# Substitutions in a nanobody designed against a PadR family regulator

The target was a PadR family transcriptional regulator from Actinomycetes.

Target sequence: MAEPKMTRTTLDVLSVLVKQDQELYGLKIAQATGVLTGTIYPILARLEKAGWVTSEWESGEEPDSRGPRRRFYRLTPNGLQRAQSALQRAASRQAAAPGRPGAAGPSIGFGA

Starting nanobody, numbered sequentially along the chain: QWQLVESGGGLVQAGGSLRLSCTASGFTSSIRLIGWYRQTAGNEREWVAFIRRRGTPFYADSVKGRFTISRDNAKNTVYLQMNSLKPEDTAVYYCAAYVLEKGRLELYWGQGTPVTVSS

Co-folded model of the target and the binder:
Amino acid sequence: MAEPKMTRTTLDVLSVLVKQDQELYGLKIAQATGVLTGTIYPILARLEKAGWVTSEWESGEEPDSRGPRRRFYRLTPNGLQRAQSALQRAASRQAAAPGRPGAAGPSIGFGA
Amino acid sequence: QWQLVESGGGLVQAGGSLRLSCTASGFTSSIRLIGWYRQTAGNEREWVAFIRRRGTPFYADSVKGRFTISRDNAKNTVYLQMNSLKPEDTAVYYCAAYVLEKGRLELYWGQGTPVTVSS
Repeated sequence: MAEPKMTRTTLDVLSVLVKQDQELYGLKIAQATGVLTGTIYPILARLEKAGWVTSEWESGEEPDSRGPRRRFYRLTPNGLQRAQSALQRAASRQAAAPGRPGAAGPSIGFGA
Repeated sequence: QWQLVESGGGLVQAGGSLRLSCTASGFTSSIRLIGWYRQTAGNEREWVAFIRRRGTPFYADSVKGRFTISRDNAKNTVYLQMNSLKPEDTAVYYCAAYVLEKGRLELYWGQGTPVTVSS
């Protein structure tokens, strides 16, 4: 029920998750966003608590002592809808900002 | 014209099993994510199980370990194997597909297939 706070960093994480056609482990999300892993994992935890993200251990085997196991993250179907809406709202605010004279290019936003 | 066609619903005793099918056709863009929602009377639709074009399937907590989603790409069909059914699983089950169109994921629905689990 409670929605997570939409900080700039959270929106960056959501953008990566919406664009990818597969689940991702945290290091890959950190690489794609340019955000440190120490910031990434708290964001993913909040998103998971809110029901926007779900995760599972690689291969479903949690007790594996053969080295670090990776936890994969993906948007839930509800999270995908909510993330896409949050990203669209953020993009609309950026496109409408009066202090962005160079941002009026045709590549932004809703073509219709 | 796109279609999502479900089948396999029905009446079953608690503890029993059913297999739902959903065949997708006529989509001009890639289906990114396909699976099942369900809806009980007086409630919003809730997601049940989904599979991505690439990646592992995933499940709502209420069905983990009992339901298995799989796909047959040659037939453009996804299956939901529902085992150890409970009366609480009684719902209309909707196939749902998220399709990437013009940079946005759009949600498409099947007509629904009713499942009744009697005690």

All structures and changes in binding were computational predictions, and none was checked by experiment.

## Round 1: p.Arg52Lys

Binder Arg52 in CDR2, which lay against target Gln22, was replaced with lysine. This was predicted to impair binding severely relative to the starting design, which remained the reference (the best design so far). The variant could not be placed reliably on the target, suggesting that retaining a positive charge was not enough.

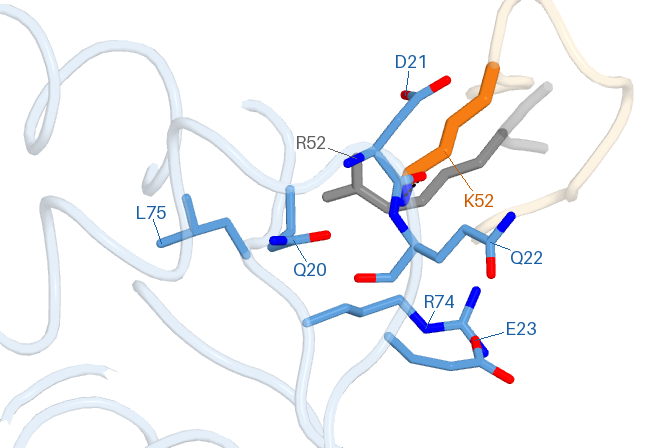
Binder p.Arg52Lys (old side chain gray, new orange) with target residues (blue) including Gln22, Glu23 and Arg74. Throughout, dashed lines are the polar contacts of just the one model drawn; the description keeps to bonds found in a majority of the models.

## Round 2: p.Arg53Ser/p.Arg104Ile

Binder Arg53 in CDR2 had formed a salt bridge with target Asp21, while Arg104 in CDR3 had contacted target Gln84 and hydrogen-bonded to Gln88. Replacing them with serine and isoleucine gave a large predicted loss, and both substitutions were dropped. The modelled complex was uncertain, and removing either polar interaction could have contributed.

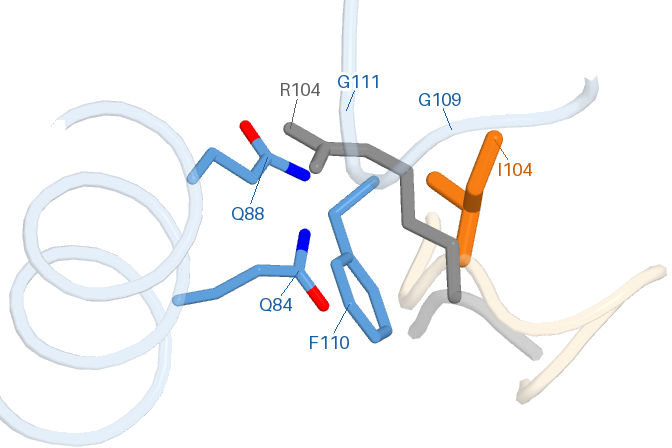
Binder p.Arg104Ile with target residues including Gln84 and Gln88.

## Round 3: p.Arg104Val

Binder Arg104, the partner of target Gln84 and Gln88, was changed on its own to valine. The substitution was predicted to impair binding and was not kept. Valine only grazed the two glutamines, probably because its short, nonpolar side chain lacked arginine's reach and hydrogen-bonding ability.

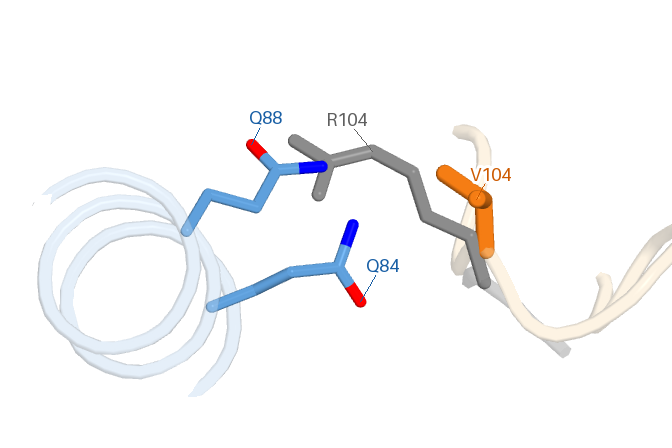
Binder p.Arg104Val with target Gln84 and Gln88, the old binder superimposed on the new pose.

## Round 4: p.Leu100Phe/p.Leu107Val

In the binder's CDR3, phenylalanine replaced Leu100, which had no persistent target contact, and valine replaced Leu107, which had brushed target Gln81. A predicted gain made this variant the reference. Neither new side chain touched the target consistently, so the contacts did not explain the result.

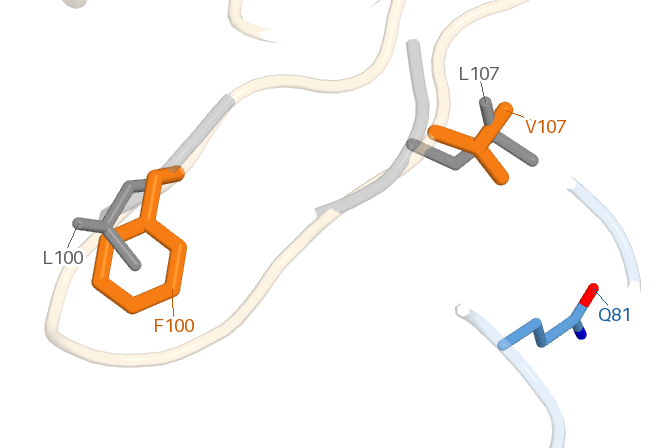
Binder p.Leu100Phe/p.Leu107Val with target Gln81.

## Round 5: p.Phe58His

Histidine replaced binder Phe58, a CDR2 residue resting against target Arg74 and Pro77. The predicted loss was large, and phenylalanine was retained. No dependable binding geometry emerged. The smaller, more polar ring may have been a poor match for proline and the aliphatic stem of arginine.

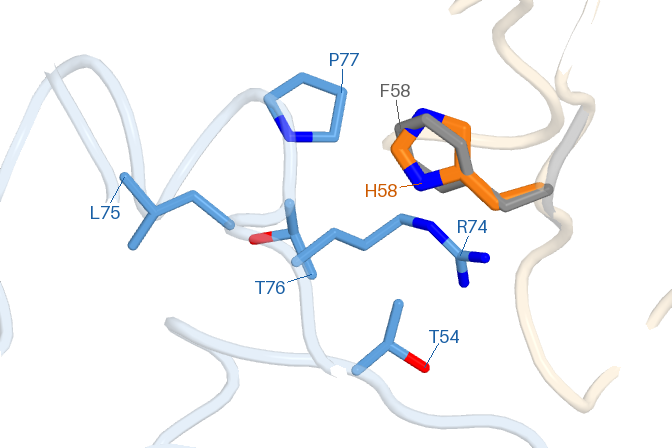
Binder p.Phe58His superimposed on the earlier design's pose, with target residues including Arg74 and Pro77.

## Round 6: p.Phe50Trp/p.Tyr98Asn

Binder Phe50 in CDR2 and Tyr98 in CDR3, both in contact with target Pro77, became tryptophan and asparagine. Together they were predicted to impair binding greatly and were discarded. The variant's position was unresolved. Crowding by tryptophan or loss of the tyrosine ring could each have disturbed the fit around the proline.

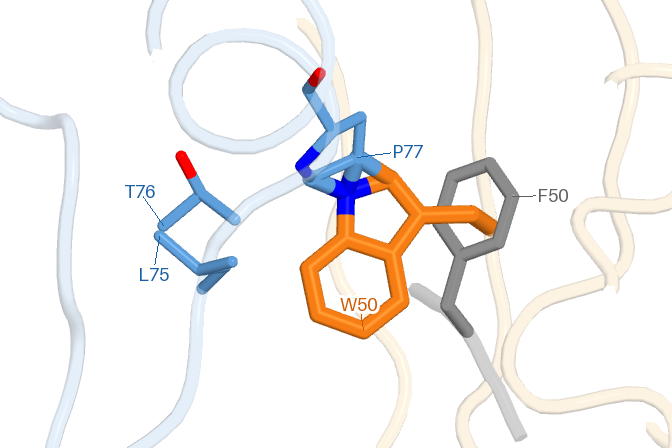
Binder p.Phe50Trp with target Leu75, Thr76 and Pro77.

## Round 7: p.Leu33Met

Binder Leu33 in CDR1, which scarcely reached target Pro77 and Leu80, was changed to methionine. This was predicted to improve binding and entered the reference. Met33 packed against both residues, plausibly because its longer, flexible chain reached this nonpolar patch more easily. Elsewhere, binder Arg52 gained a hydrogen bond to the target Gln20 backbone, and target Gln81 gained one with binder Tyr98 as well as contact with Val107. The hydrogen bond from the binder Leu105 backbone to target Gln84 disappeared.

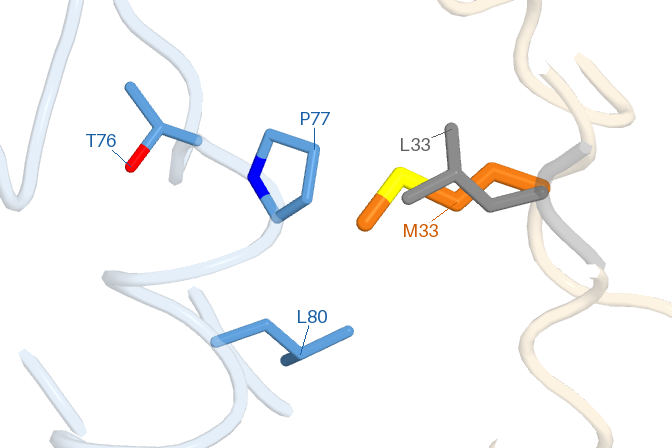
Binder p.Leu33Met with target Thr76, Pro77 and Leu80.

## Round 8: p.Phe58Tyr

Tyrosine added a hydroxyl to binder Phe58, which lay against target Arg74 and Pro77. A large predicted loss followed, leaving the reference unchanged. The ring kept both contacts and binder Leu105 regained its backbone hydrogen bond, but binder Arg52 and Arg54 lost their packing against target Gln22 and Asp21, respectively. Accommodating the hydroxyl may have shifted CDR2.

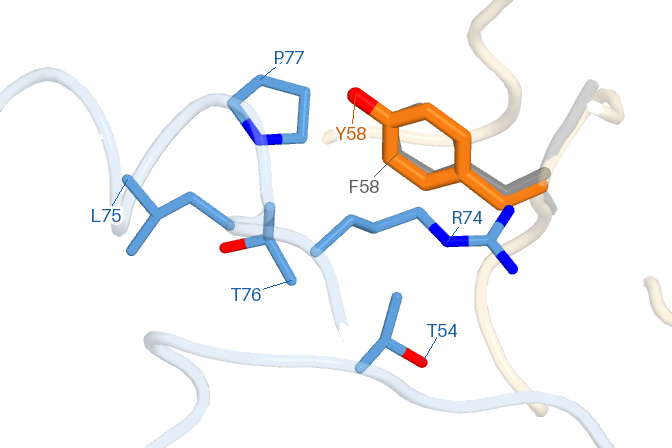
Binder p.Phe58Tyr with target residues including Thr54, Arg74 and Pro77.

## Round 9: p.Val107Leu

Binder Val107, now touching target Gln81, was returned to the original leucine. The reversal was predicted to impair binding sharply, so valine stayed. No reliable complex was obtained. The smaller side chain apparently fitted better, at least with binder Met33 and Phe100 present.

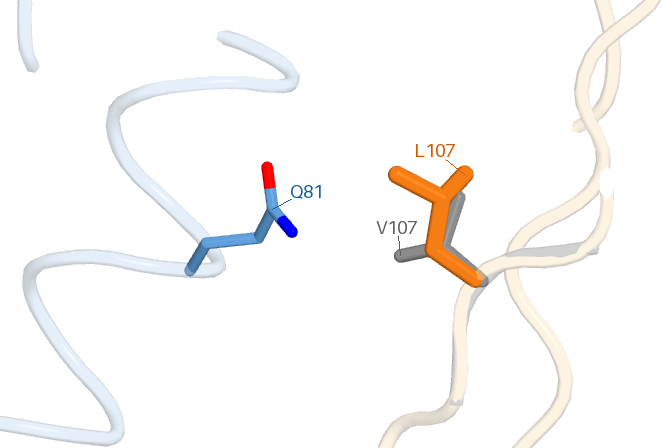
Binder p.Val107Leu superimposed on the earlier design's pose, with target Gln81.

## Round 10: p.Phe50Val/p.Arg52Ser

Valine replaced binder Phe50, a neighbor of target Pro77, and serine replaced binder Arg52, which had contacted target Gln22 and the Gln20 backbone. The pair was rejected after a large predicted loss. The binding mode was uncertain, but shortening both side chains may have left CDR2 poorly supported.

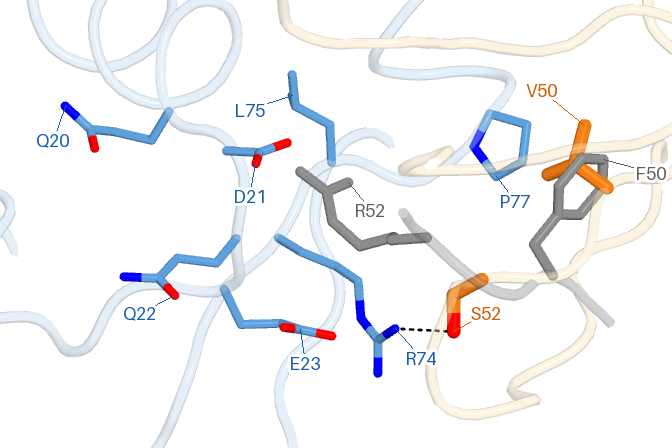
Binder p.Phe50Val/p.Arg52Ser with target residues including Gln20, Gln22 and Pro77.

## Round 11: p.Phe58Ser

Serine removed the binder Phe58 ring that had covered target Arg74 and Pro77. It was predicted to impair binding and was not adopted. Ser58 hydrogen-bonded to Arg74, and binder Phe100 reached target Leu80. Binder Arg52 left target Gln20 and Gln22 for the Leu75 backbone, close to the like-charged Arg74. These new contacts probably did not make up for the lost nonpolar packing.

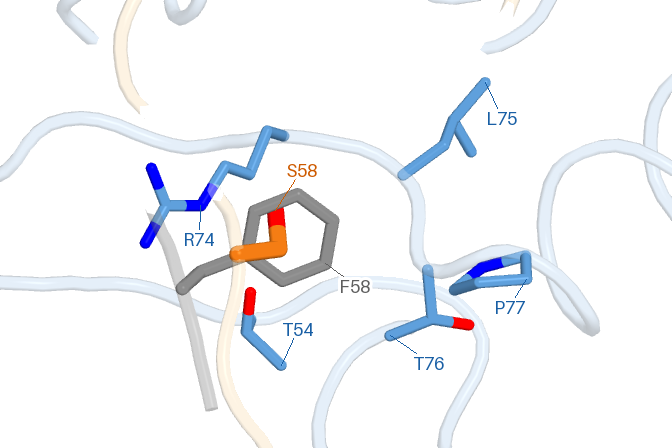
Binder p.Phe58Ser with target residues including Arg74, Leu75 and Pro77.

## Round 12: p.Arg54Gln/p.Phe58Tyr

Binder Arg54 in CDR2, which lay against target Asp21, became glutamine, while Phe58, beside target Arg74 and Pro77, again became tyrosine. The predicted loss was large, and the reference stood. Tyr58 kept the ring's contacts, but Gln54 made no lasting ones. Binder Arg52 released target Gln20 and Gln22, and binder Thr56 lost its backbone hydrogen bond to target Glu23. Because tyrosine alone had been so costly, glutamine's share was unclear.

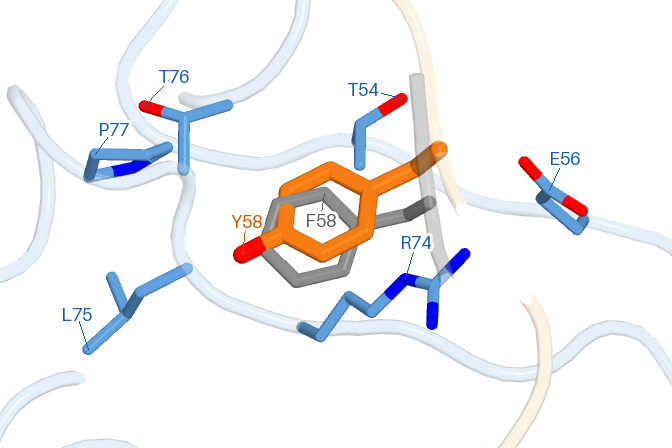
Binder p.Phe58Tyr with target residues including Glu56, Arg74 and Pro77.

## Round 13: p.Phe58His

Histidine again replaced binder Phe58 at target Arg74 and Pro77, this time with binder Met33 present. It was once more predicted to impair binding severely and was dropped. The complex could not be modelled with confidence, consistent with a polar ring being unsuitable in either background.

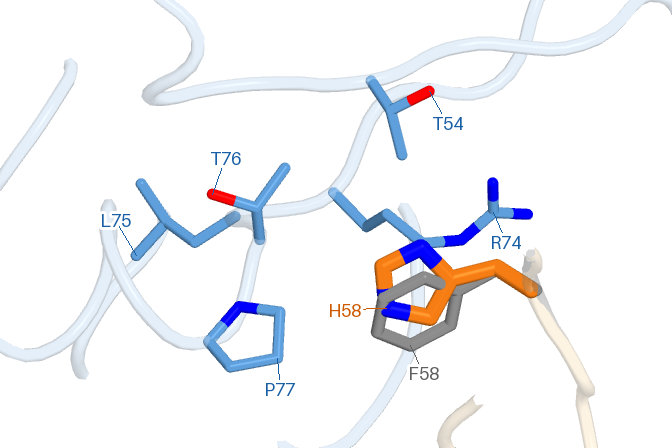
Binder p.Phe58His overlaid on the earlier design's pose, with target residues including Thr54, Arg74 and Pro77.

## Round 14: p.Thr56Met/p.Leu105Gly

Binder Thr56 in CDR2 had hydrogen-bonded to target Glu23 and Arg74, and binder Leu105 in CDR3 had rested on target Leu80 and Gln84. Substituting methionine and glycine produced a predicted loss, and neither was kept. Met56 only skimmed Glu23, as Gly105 did Gln84. Binder Phe100 reached target Val18, while binder Val107 left target Gln81. Lost hydrogen bonds, lost packing or both were probably responsible.

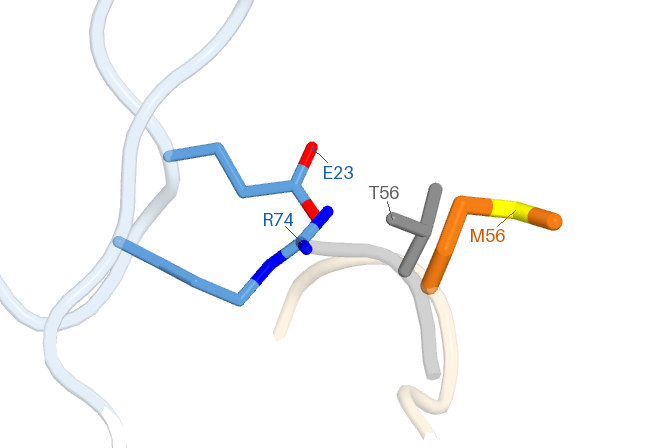
Binder p.Thr56Met with target Glu23 and Arg74.

## Round 15: p.Arg53Tyr/p.Arg54Tyr

Tyrosines replaced binder Arg53 and Arg54, which had both touched target Asp21, Arg53 also through a salt bridge. The pair was predicted to impair binding and was set aside. Tyr54 still lay against Asp21, but Tyr53 had no stable partner. Removing positive charge beside this acidic residue was a likely cause.

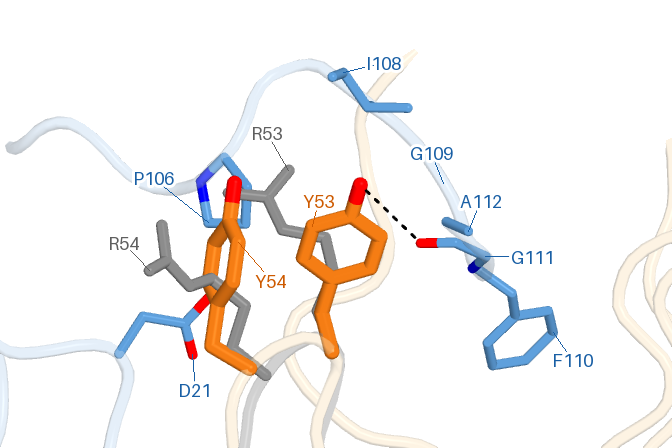
Binder p.Arg53Tyr/p.Arg54Tyr with target residues including Asp21, the old binder superimposed on the new pose.

## Round 16: p.Phe58Met/p.Tyr98Phe

Methionine replaced binder Phe58, next to target Arg74 and Pro77. Phenylalanine replaced binder Tyr98, which had contacted target Pro77, Leu80 and Gln81 and hydrogen-bonded to the last. The result was a predicted gain, and both entered the reference.

Met58 lay across target Thr54, Arg74 and Thr76. Phe98 preserved the ring's packing, while binder Tyr37 gained a hydrogen bond to target Gln81. Binder Arg52 traded target Gln20 and Gln22 for a salt bridge with Glu23, although this brought it near Arg74. A flexible nonpolar chain at position 58 may have followed the surface better, but the two substitutions' effects were not separated.

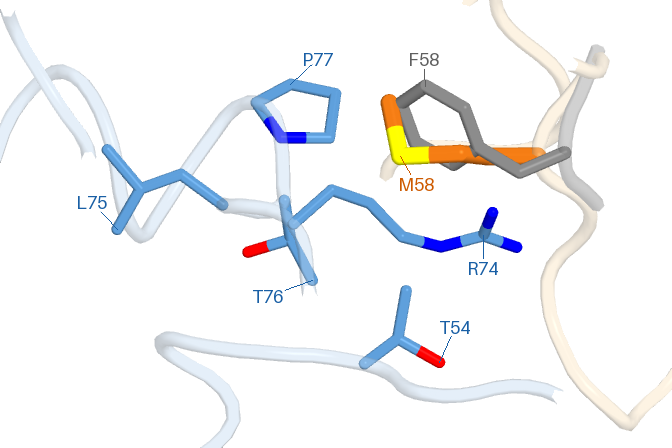
Binder p.Phe58Met with target residues including Thr54, Arg74 and Thr76.

## Round 17: p.Met58Ile

Binder Met58, spanning target Thr54, Arg74 and Thr76, became isoleucine. Predicted binding was essentially unchanged, and methionine was retained. Ile58 contacted target Thr54, Arg74 and Pro77. Binder Arg52 gained a hydrogen bond to the target Asp21 backbone, and binder Thr56 lost its bond to Arg74. Either nonpolar chain appeared to suit the site.

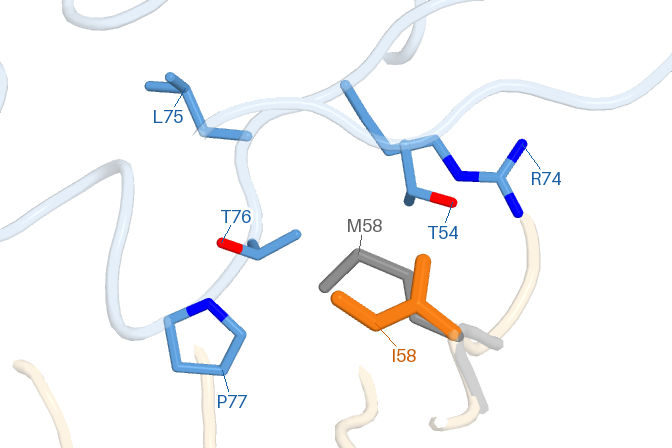
Binder p.Met58Ile with target residues including Thr54, Arg74 and Pro77.

## Round 18: p.Arg52Asp/p.Phe98Met

Aspartate replaced binder Arg52, which had paired with target Glu23 while lying against Arg74. Methionine replaced binder Phe98 on target Pro77, Leu80 and Gln81. Neither a clear gain nor a loss was predicted, so the reference stood. Met98 kept the same partners, whereas Asp52 hardly touched Arg74. Binder Thr56 lost hydrogen bonds to Glu23 and Arg74, but new ones joined binder Arg54 to target Gln22 and the binder Pro57 backbone to Arg74. Binder Phe100 also reached target Val18. These contacts and reduced charge repulsion may have offset the lost salt bridge.

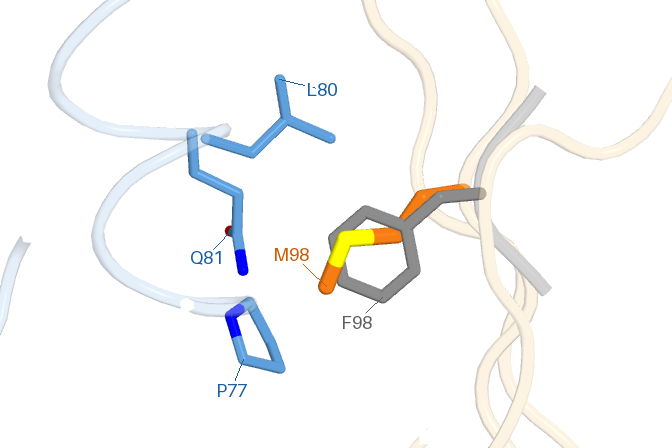
Binder p.Phe98Met with target Pro77, Leu80 and Gln81.

## Final design: p.Leu33Met/p.Phe58Met/p.Tyr98Phe/p.Leu100Phe/p.Leu107Val

The round 16 variant was the best overall, with a confidently modelled interface and a large predicted gain over the start.

Final sequence: QWQLVESGGGLVQAGGSLRLSCTASGFTSSIRMIGWYRQTAGNEREWVAFIRRRGTPMYADSVKGRFTISRDNAKNTVYLQMNSLKPEDTAVYYCAAFVFEKGRLEVYWGQGTPVTVSS

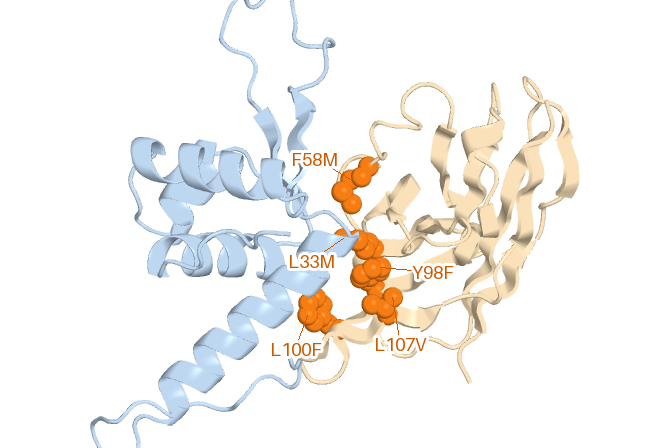
The final complex, with the target pale blue, the binder pale orange and side chains that differ from the start as orange spheres.

## What the predictions favored

The predictions favored a largely nonpolar surface around target Pro77, supplied by binder Met33, Phe50, Phe98 and the framework residues Tyr37 and Trp47. Binder Phe100, Leu105 and Val107 extended it along the target helix bearing Leu80, Gln81 and Gln84. Methionine was preferred to leucine at binder position 33, and valine to leucine at 107. Position 58 suited a nonpolar side chain, whether methionine, isoleucine or phenylalanine.

Polar contacts bordered this surface. Binder Arg32, Arg53 and Arg54 surrounded the acidic target Asp21, and binder Thr56 hydrogen-bonded to target Glu23 and Arg74. Binder position 52 appeared to depend on context, since lysine was costly early on but aspartate was later tolerated alongside Met98.

The single binder substitutions to avoid, according to the predictions, were histidine, tyrosine or serine at 58, lysine at 52, valine at 104 and leucine at 107. Paired substitutions also argued, less directly, against resizing binder Phe50, placing asparagine at 98, replacing Thr56 or Leu105, or removing the positive charge facing target Asp21.